Designing a minibinder for a cupin domain

A protein surface made of strands and loops poses a mixed chemical problem. Greasy side chains, charged groups and exposed backbone lie close together, and a binder has to make up for the water it displaces from each polar group it covers. Here the surface belongs to a cupin type-2 domain-containing protein from Pseudomonadota.

The target sequence: MKRPGAIPTVQIDNERVKVTEWRFPPGGETGWHRHSMDYVVVPMTTGPLLLETPEGSVTSQLTRGVSYTRPEGVEHNVINPSDTEFVFVEIEIKAA

The starting design, a helical minibinder of 82 residues: SKLLKKIFKAGFPSKELMEALIEAVGLDPKKYSPFLNNPQNDALMVAYLFHKAREKGLSDEELLAAIKKKAPKDYKAIMAVQ

Folding the sequences together gives this model.
Amino acid sequence: MKRPGAIPTVQIDNERVKVTEWRFPPGGETGWHRHSMDYVVVPMTTGPLLLETPEGSVTSQLTRGVSYTRPEGVEHNVINPSDTEFVFVEIEIKAA
Amino acid sequence: SKLLKKIFKAGFPSKELMEALIEAVGLDPKKYSPFLNNPQNDALMVAYLFHKAREKGLSDEELLAAIKKKAPKDYKAIMAVQ
Repeated sequence: MKRPGAIPTVQIDNERVKVTEWRFPPGGETGWHRHSMDYVVVPMTTGPLLLETPEGSVTSQLTRGVSYTRPEGVEHNVINPSDTEFVFVEIEIKAA
Repeated sequence: SKLLKKIFKAGFPSKELMEALIEAVGLDPKKYSPFLNNPQNDALMVAYLFHKAREKGLSDEELLAAIKKKAPKDYKAIMAVQ
């Protein structure tokens, strides 16, 4: 019933950026969170992510190496709905 | 939101649809258009903009009117759902 937790590994955390690898086991989730910074996502694998948001659930299709960016204030729970591992790198952009 | 579900059923939202939503919720298109990278991956951005609309008290009818004005092809596709 309860989903396993996705595993964050902080790779860089300096005055300009915080870079975190997120490794999702099958069915894994980040837990509900709100982003306080603009951020970039760099998928390391290809597949769907299920995103629970205040407006309902949506599915995004991510492709390895095809990065995207999102503004601060995004609030969601990120779920790997697949039966294989999913990995992305998250780059949070700190205010100057 | 019933409108949000129709948007996802109508197919991938166009850049015009996303820009209509950004403008409707009072956000600066120059600041927010760069967050629109791939229509197939932009489902979260649609949900984000709908949440912003709720914070501002905008109704689905007001959002639909903005879509009709700014993104008429998307409007037709949305109205054809069901």

All structures and binding effects here are computed rather than measured, so they may be mistaken. Every mutation is in the binder, and each mutant is built on the best design so far and compared with it.

Mutant 1. Problem: M45A and H51K both fall in helix 4. Met45 rests against the target's Arg70 and Pro71, while His51 touches the target's Pro54 and hydrogen-bonds to its Glu55. What is the expected effect on binding? Solution: The pair is expected to diminish binding greatly. The model finds no reliable placement for the binder, and the two mutations' effects cannot be separated.

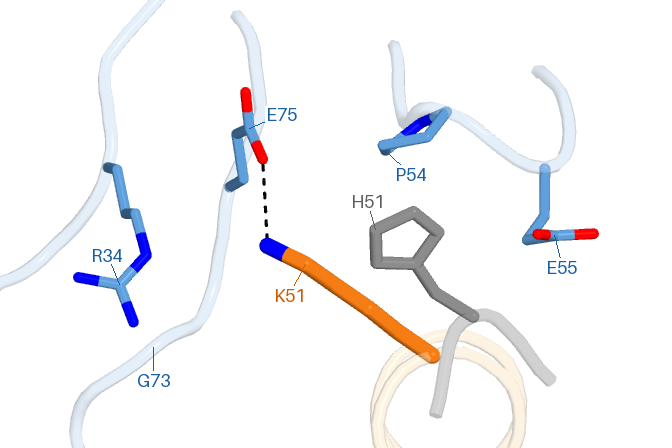
H51K near the target's Pro54 and Glu55, with the old side chain gray, the new one orange and target residues blue. Here and below, any dashes link polar atoms that lie close in one sampled model; the text follows the consensus of the predictions, so the two can differ.

Mutant 2. Problem: Y48N replaces a helix 4 tyrosine that lies against the target's Pro71, Gly73 and Val74 and hydrogen-bonds to its Glu72 backbone. Does the mutant hold more affinity or less? Solution: It is predicted to hold less. Its bound position is uncertain, but asparagine is probably too short to reproduce the ring's packing and the hydroxyl's reach.

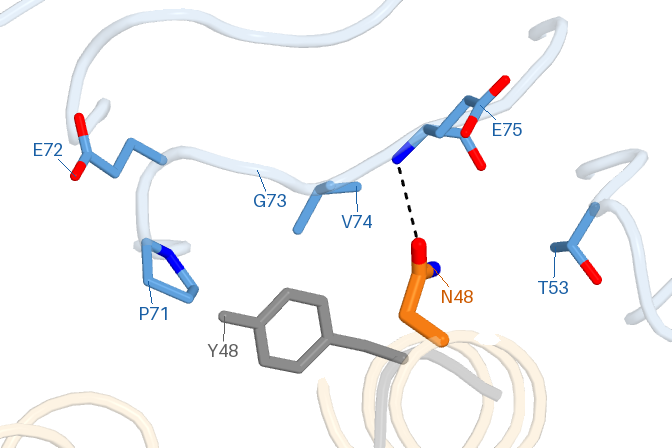
Y48N beside the target's Pro71, Glu72, Gly73 and Val74.

Mutant 3. Problem: D42A changes a loop aspartate that forms a salt bridge with the target's Arg70. Is binding tightened or loosened? Solution: Neither, by the prediction, so the starting design stays. Ala42 makes no lasting contact, but the binder's Gln40 and Asn41 gain hydrogen bonds to the target's Ser60 and Thr69, which may offset the loss.

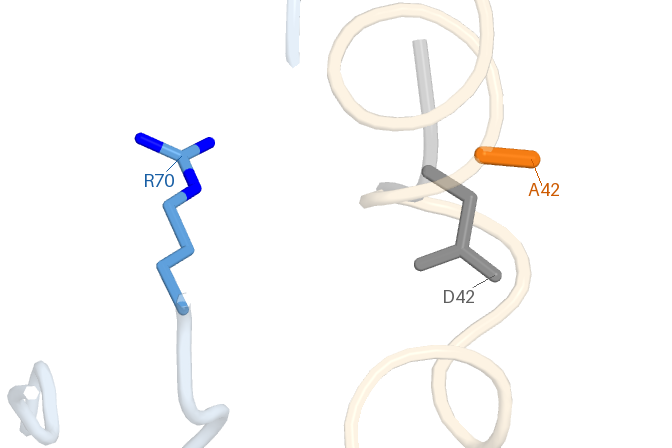
D42A and the target's Arg70.

Mutant 4. Problem: In helix 4, A43M enlarges an alanine touching the target's Val58, and Y48G removes the ring lying along target residues Pro71 to Val74. How should binding respond? Solution: It is expected to fall sharply, and no dependable pose emerges. Losing the tyrosine is a plausible cause, given Y48N, though Met43 could contribute.

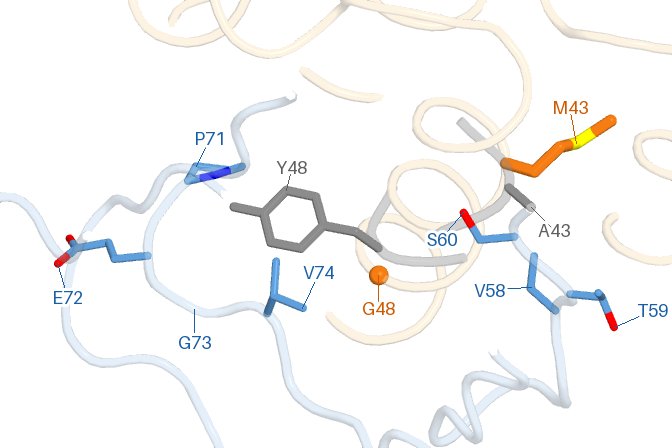
Y48G and A43M with the target's Val58 and Pro71 to Val74.

Mutant 5. Problem: Y48V puts a small, branched hydrophobic residue in place of that same tyrosine. Does affinity rise or fall? Solution: Predicted affinity falls, again without a clear binding pose. Greasiness alone seems insufficient here, which suggests that the tyrosine's size, flat shape or hydrogen bond matters.

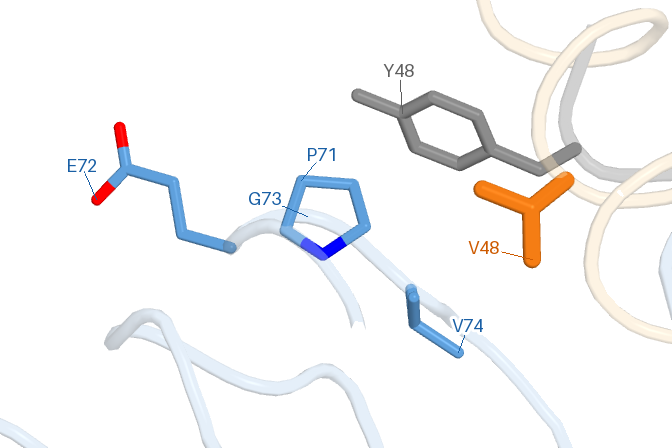
Y48V beside the target's Pro71 to Val74.

Mutant 6. Problem: L44F enlarges a helix 4 leucine nestled against the target's Leu51, Arg70 and Val74, while H51L replaces the histidine bonded to the target's Glu55. Is binding tightened or loosened? Solution: Greatly loosened, according to the model. With no trustworthy pose, crowding by the new ring and loss of the histidine's hydrogen bond are only possible explanations.

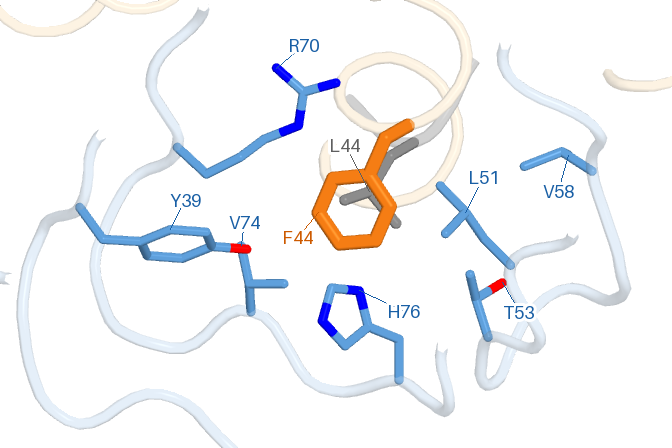
L44F among the target's Leu51, Arg70, Val74 and His76.

Mutant 7. Problem: L44E puts a negative charge where the leucine meets the target's Leu51, Arg70 and Val74. What effect is expected? Solution: It is expected to enhance binding greatly, and this becomes the best design so far. Glu44 still touches the target's Leu51, and adds a salt bridge to its Arg70 and a hydrogen bond to its His76. Glutamate's carbon stem apparently preserves some packing while its carboxylate satisfies polar partners that leucine cannot.

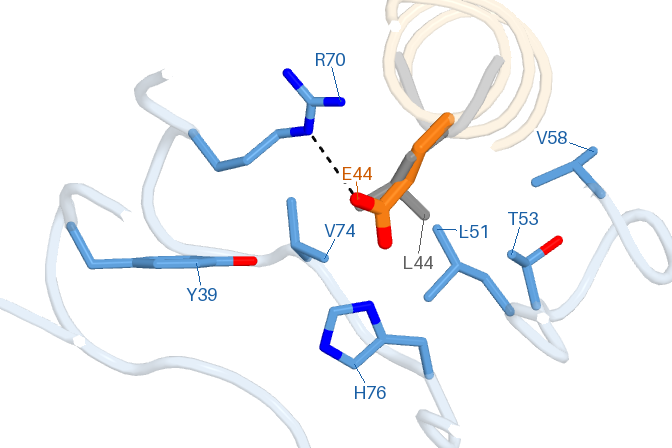
L44E among the target's Leu51, Arg70, Val74 and His76.

Mutant 8. Problem: F8V shrinks a helix 1 residue resting on the target's Val58, and M45Q puts an amide where methionine meets the target's Arg70 and Pro71. Does the mutant hold more affinity or less? Solution: Far less, the model predicts. Val8 makes no stable contact, and Gln45 keeps the arginine but loses the proline. Either loss of nonpolar packing could be responsible.

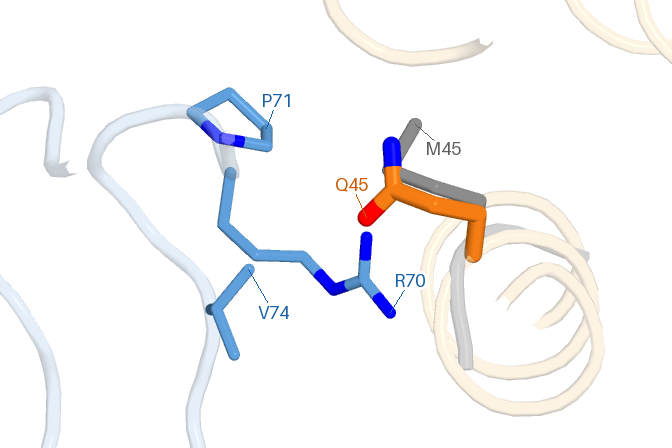
M45Q near the target's Arg70, Pro71 and Val74.

Mutant 9. Problem: F8Q replaces the phenylalanine on the target's Val58, and K76E reverses a helix 6 charge that has no lasting target contact. Is binding tightened or loosened? Solution: Tightened, by the prediction, and both mutations are carried forward. Gln8 only grazes the target's Ser57 and Val58, and Glu76 finds no partner. The binder's Asn38 gains a hydrogen bond to the target's Thr69 backbone, and binder Pro39 meets target Val66, while some packing on target Arg70 is lost. These indirect shifts do not reveal which mutation helps.

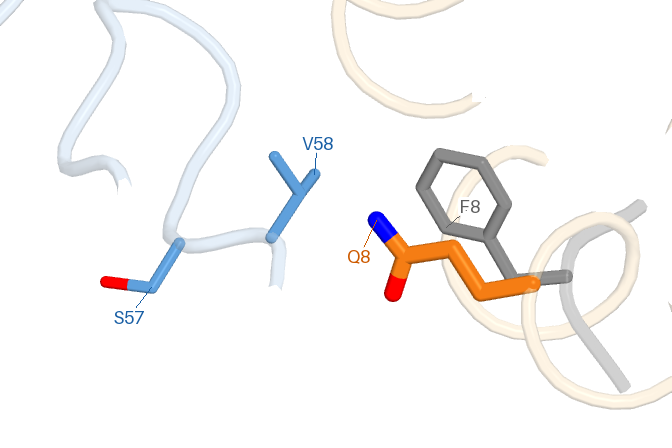
F8Q beside the target's Ser57 and Val58.

Mutant 10. Problem: A43F adds a ring to the helix 4 alanine touching the target's Val58. What should this do to binding? Solution: It is expected to have little effect, and is not kept. Phe43 touches the same valine. The binder's N-terminal region gains contacts while its Asn38 and Pro39 lose some, perhaps an even trade.

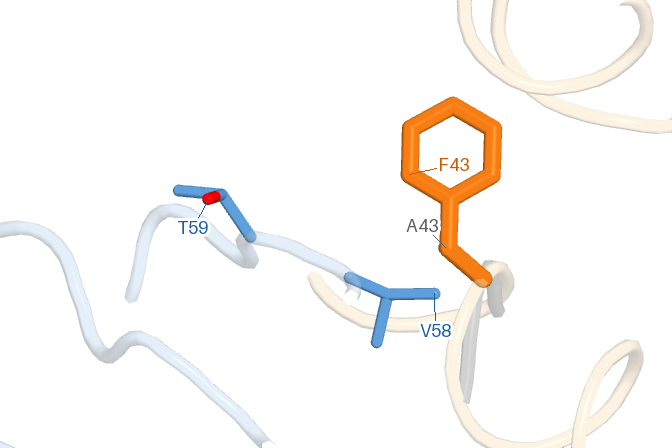
A43F beside the target's Val58 and Thr59.

Mutant 11. Problem: M45D swaps the helix 4 methionine on the target's Pro71 for a short acid. Is affinity higher or lower? Solution: Computed affinity is far lower. Asp45 forms a salt bridge with the target's Arg70 but gives up the proline. That arginine already has an acidic partner in the binder's Glu44, so another probably cannot repay the lost packing and the cost of stripping water from a charge.

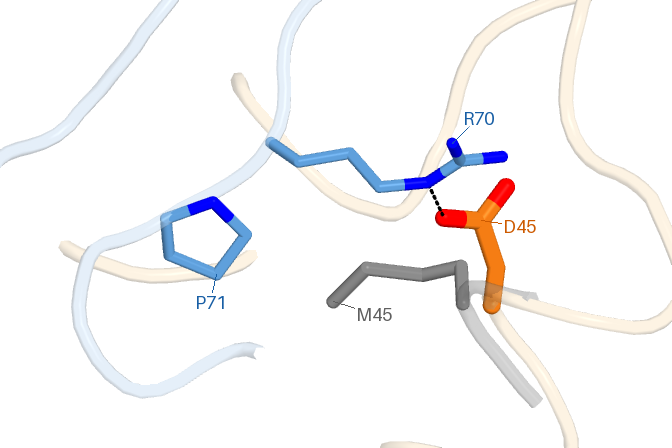
M45D with the target's Arg70 and Pro71.

Mutant 12. Problem: Q8H changes the glutamine brushing the target's Ser57 and Val58, and R54W replaces a helix 4 arginine salt-bridged to the target's Glu55. Does binding tighten or loosen? Solution: It loosens greatly in the model. His8 hardly reaches the valine, Trp54 has no persistent contact, and the binder's Asn38 and Pro39 lose contacts too. The missing salt bridge may contribute, but this pair cannot establish that.

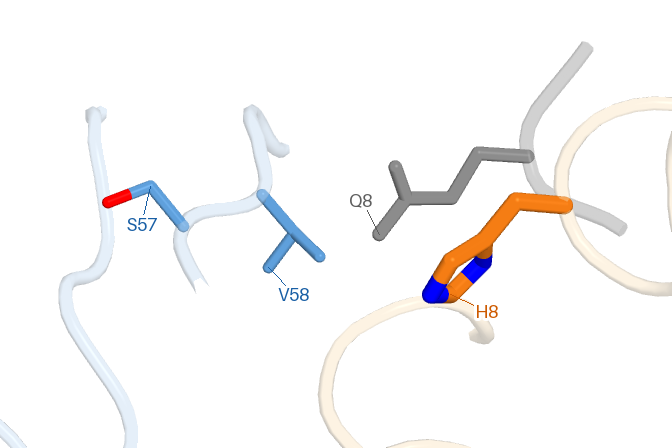
Q8H beside the target's Ser57 and Val58.

Mutant 13. Problem: L4F enlarges a helix 1 leucine touching the target's Glu55. N38Q lengthens a loop asparagine that meets the target's Tyr68 and bonds to its Thr69 backbone. What is the expected effect? Solution: Essentially none is predicted, and neither mutation is kept. Gln38 preserves the hydrogen bond, and Phe4 also reaches the target's Val58. Extra contacts, it seems, need not improve a design.

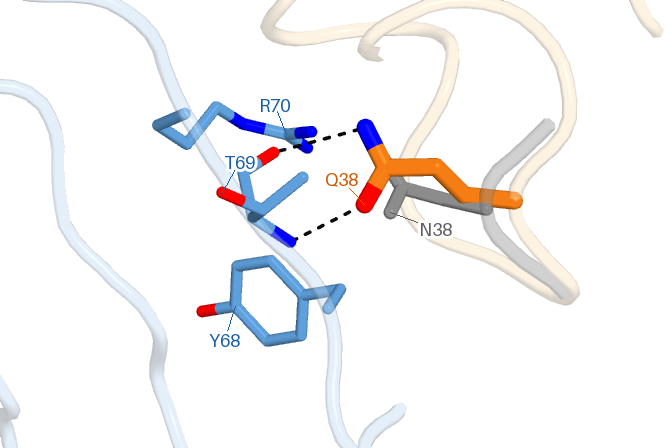
N38Q along the target's Tyr68, Thr69 and Arg70.

Mutant 14. Problem: F50M exchanges a helix 4 ring lying against the target's Glu55 for a flexible chain. Does the mutant hold more affinity or less? Solution: It is predicted to hold more, and becomes the best design so far. Met50 only skims the glutamate, but the binder's Ser1 gains a backbone-to-backbone hydrogen bond with it. Binder Gln8 now bonds to the target's Ser57 backbone and rests on its Val58. Removing the rigid ring may let helix 1 settle closer.

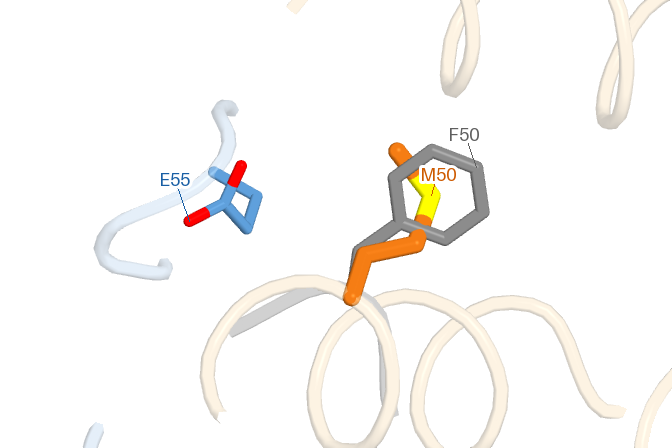
F50M and the target's Glu55.

Mutant 15. Problem: P34N changes a helix 3 proline that just reaches the target's Thr69, and M45L replaces the methionine on the target's Pro71. Is binding tightened or loosened? Solution: Much loosened, the model suggests. Both new residues keep those contacts, but the binder's Gln8 and Asn38 lose their hydrogen bonds to the target backbone. Leucine's branching or the loss of proline's rigidity might shift the fit, though the local contacts offer no explanation.

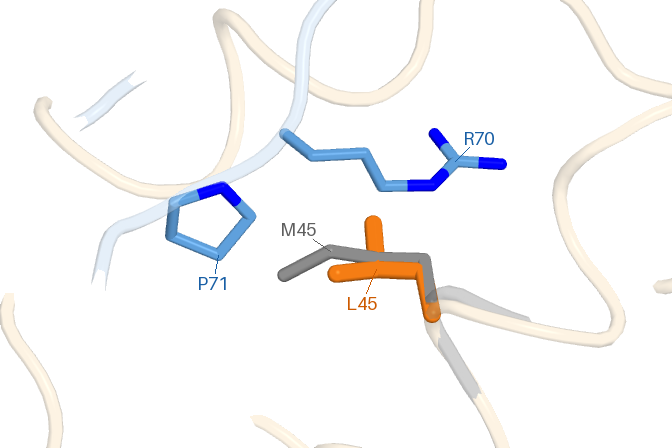
M45L with the target's Arg70 and Pro71.

Mutant 16. Problem: E44F replaces the glutamate that touches the target's Leu51 and pairs with its Arg70 and His76. How should binding respond? Solution: It is expected to diminish greatly. Phe44 touches all of these, plus the target's Thr53 and Val74, but makes neither polar interaction. The binder's His51 also loses its hydrogen bond to target Glu55. Matching the site's polar groups appears to matter more than filling it.

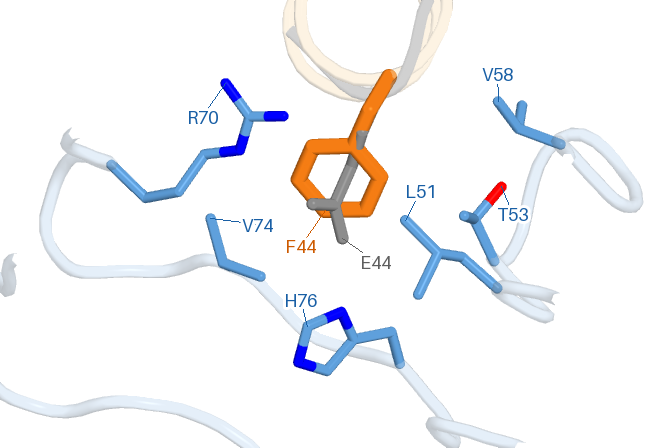
E44F among the target's Leu51, Thr53, Arg70, Val74 and His76.

Mutant 17. Problem: R54L puts leucine in place of the helix 4 arginine paired with the target's Glu55. Does affinity rise or fall? Solution: Predicted affinity falls. Leu54 scarcely reaches the glutamate and cannot form a salt bridge. This suggests that the charge pair is useful, in keeping with the mutant containing R54W.

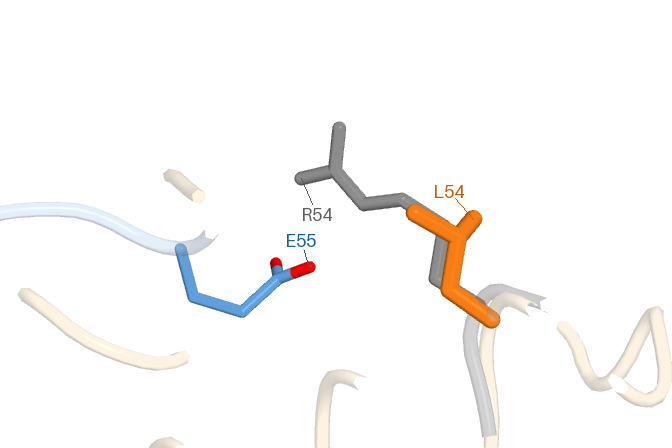
R54L and the target's Glu55.

The best design overall is mutant 14, which carries F8Q, L44E, F50M and K76E. It is predicted to bind far better than the starting design, and its interface is modelled with confidence.

Its sequence: SKLLKKIQKAGFPSKELMEALIEAVGLDPKKYSPFLNNPQNDAEMVAYLMHKAREKGLSDEELLAAIKKKAPKDYEAIMAVQ

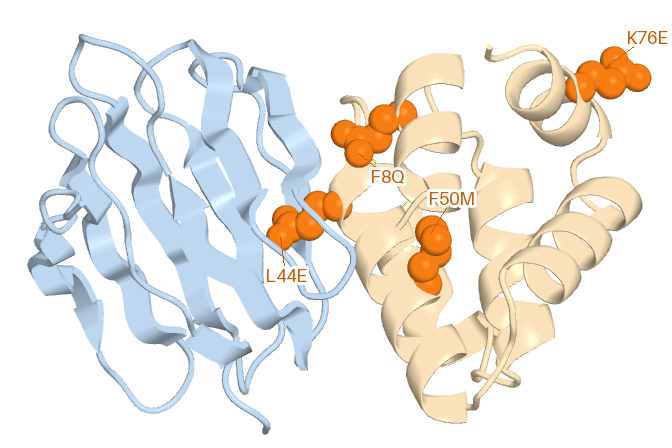
The final complex, with the target pale blue, the binder pale orange and the side chains that differ from the start as orange spheres.

So what does this target want? The predictions favor an interface centred on binder helix 4. Position 44 does best with a glutamate facing the target's Arg70 and His76. Beside it, the favored residues are methionine at 45 against the target's Pro71, tyrosine at 48 along the target's Pro71 to Val74, and arginine at 54 opposite the target's Glu55. Methionine is preferred to phenylalanine at 50. The binder's His51 and Gln8 make plausible supporting hydrogen bonds, though neither position is tested alone, while positions 42 and 43 tolerate alanine and phenylalanine, respectively.

The predictions argue against a greasy side chain at binder position 44, aspartate at 45, a small residue at 48, or a hydrophobic replacement at 54. They favor a salt bridge where it keeps the neighbouring packing, and give no reliable reward for simply touching more of the target.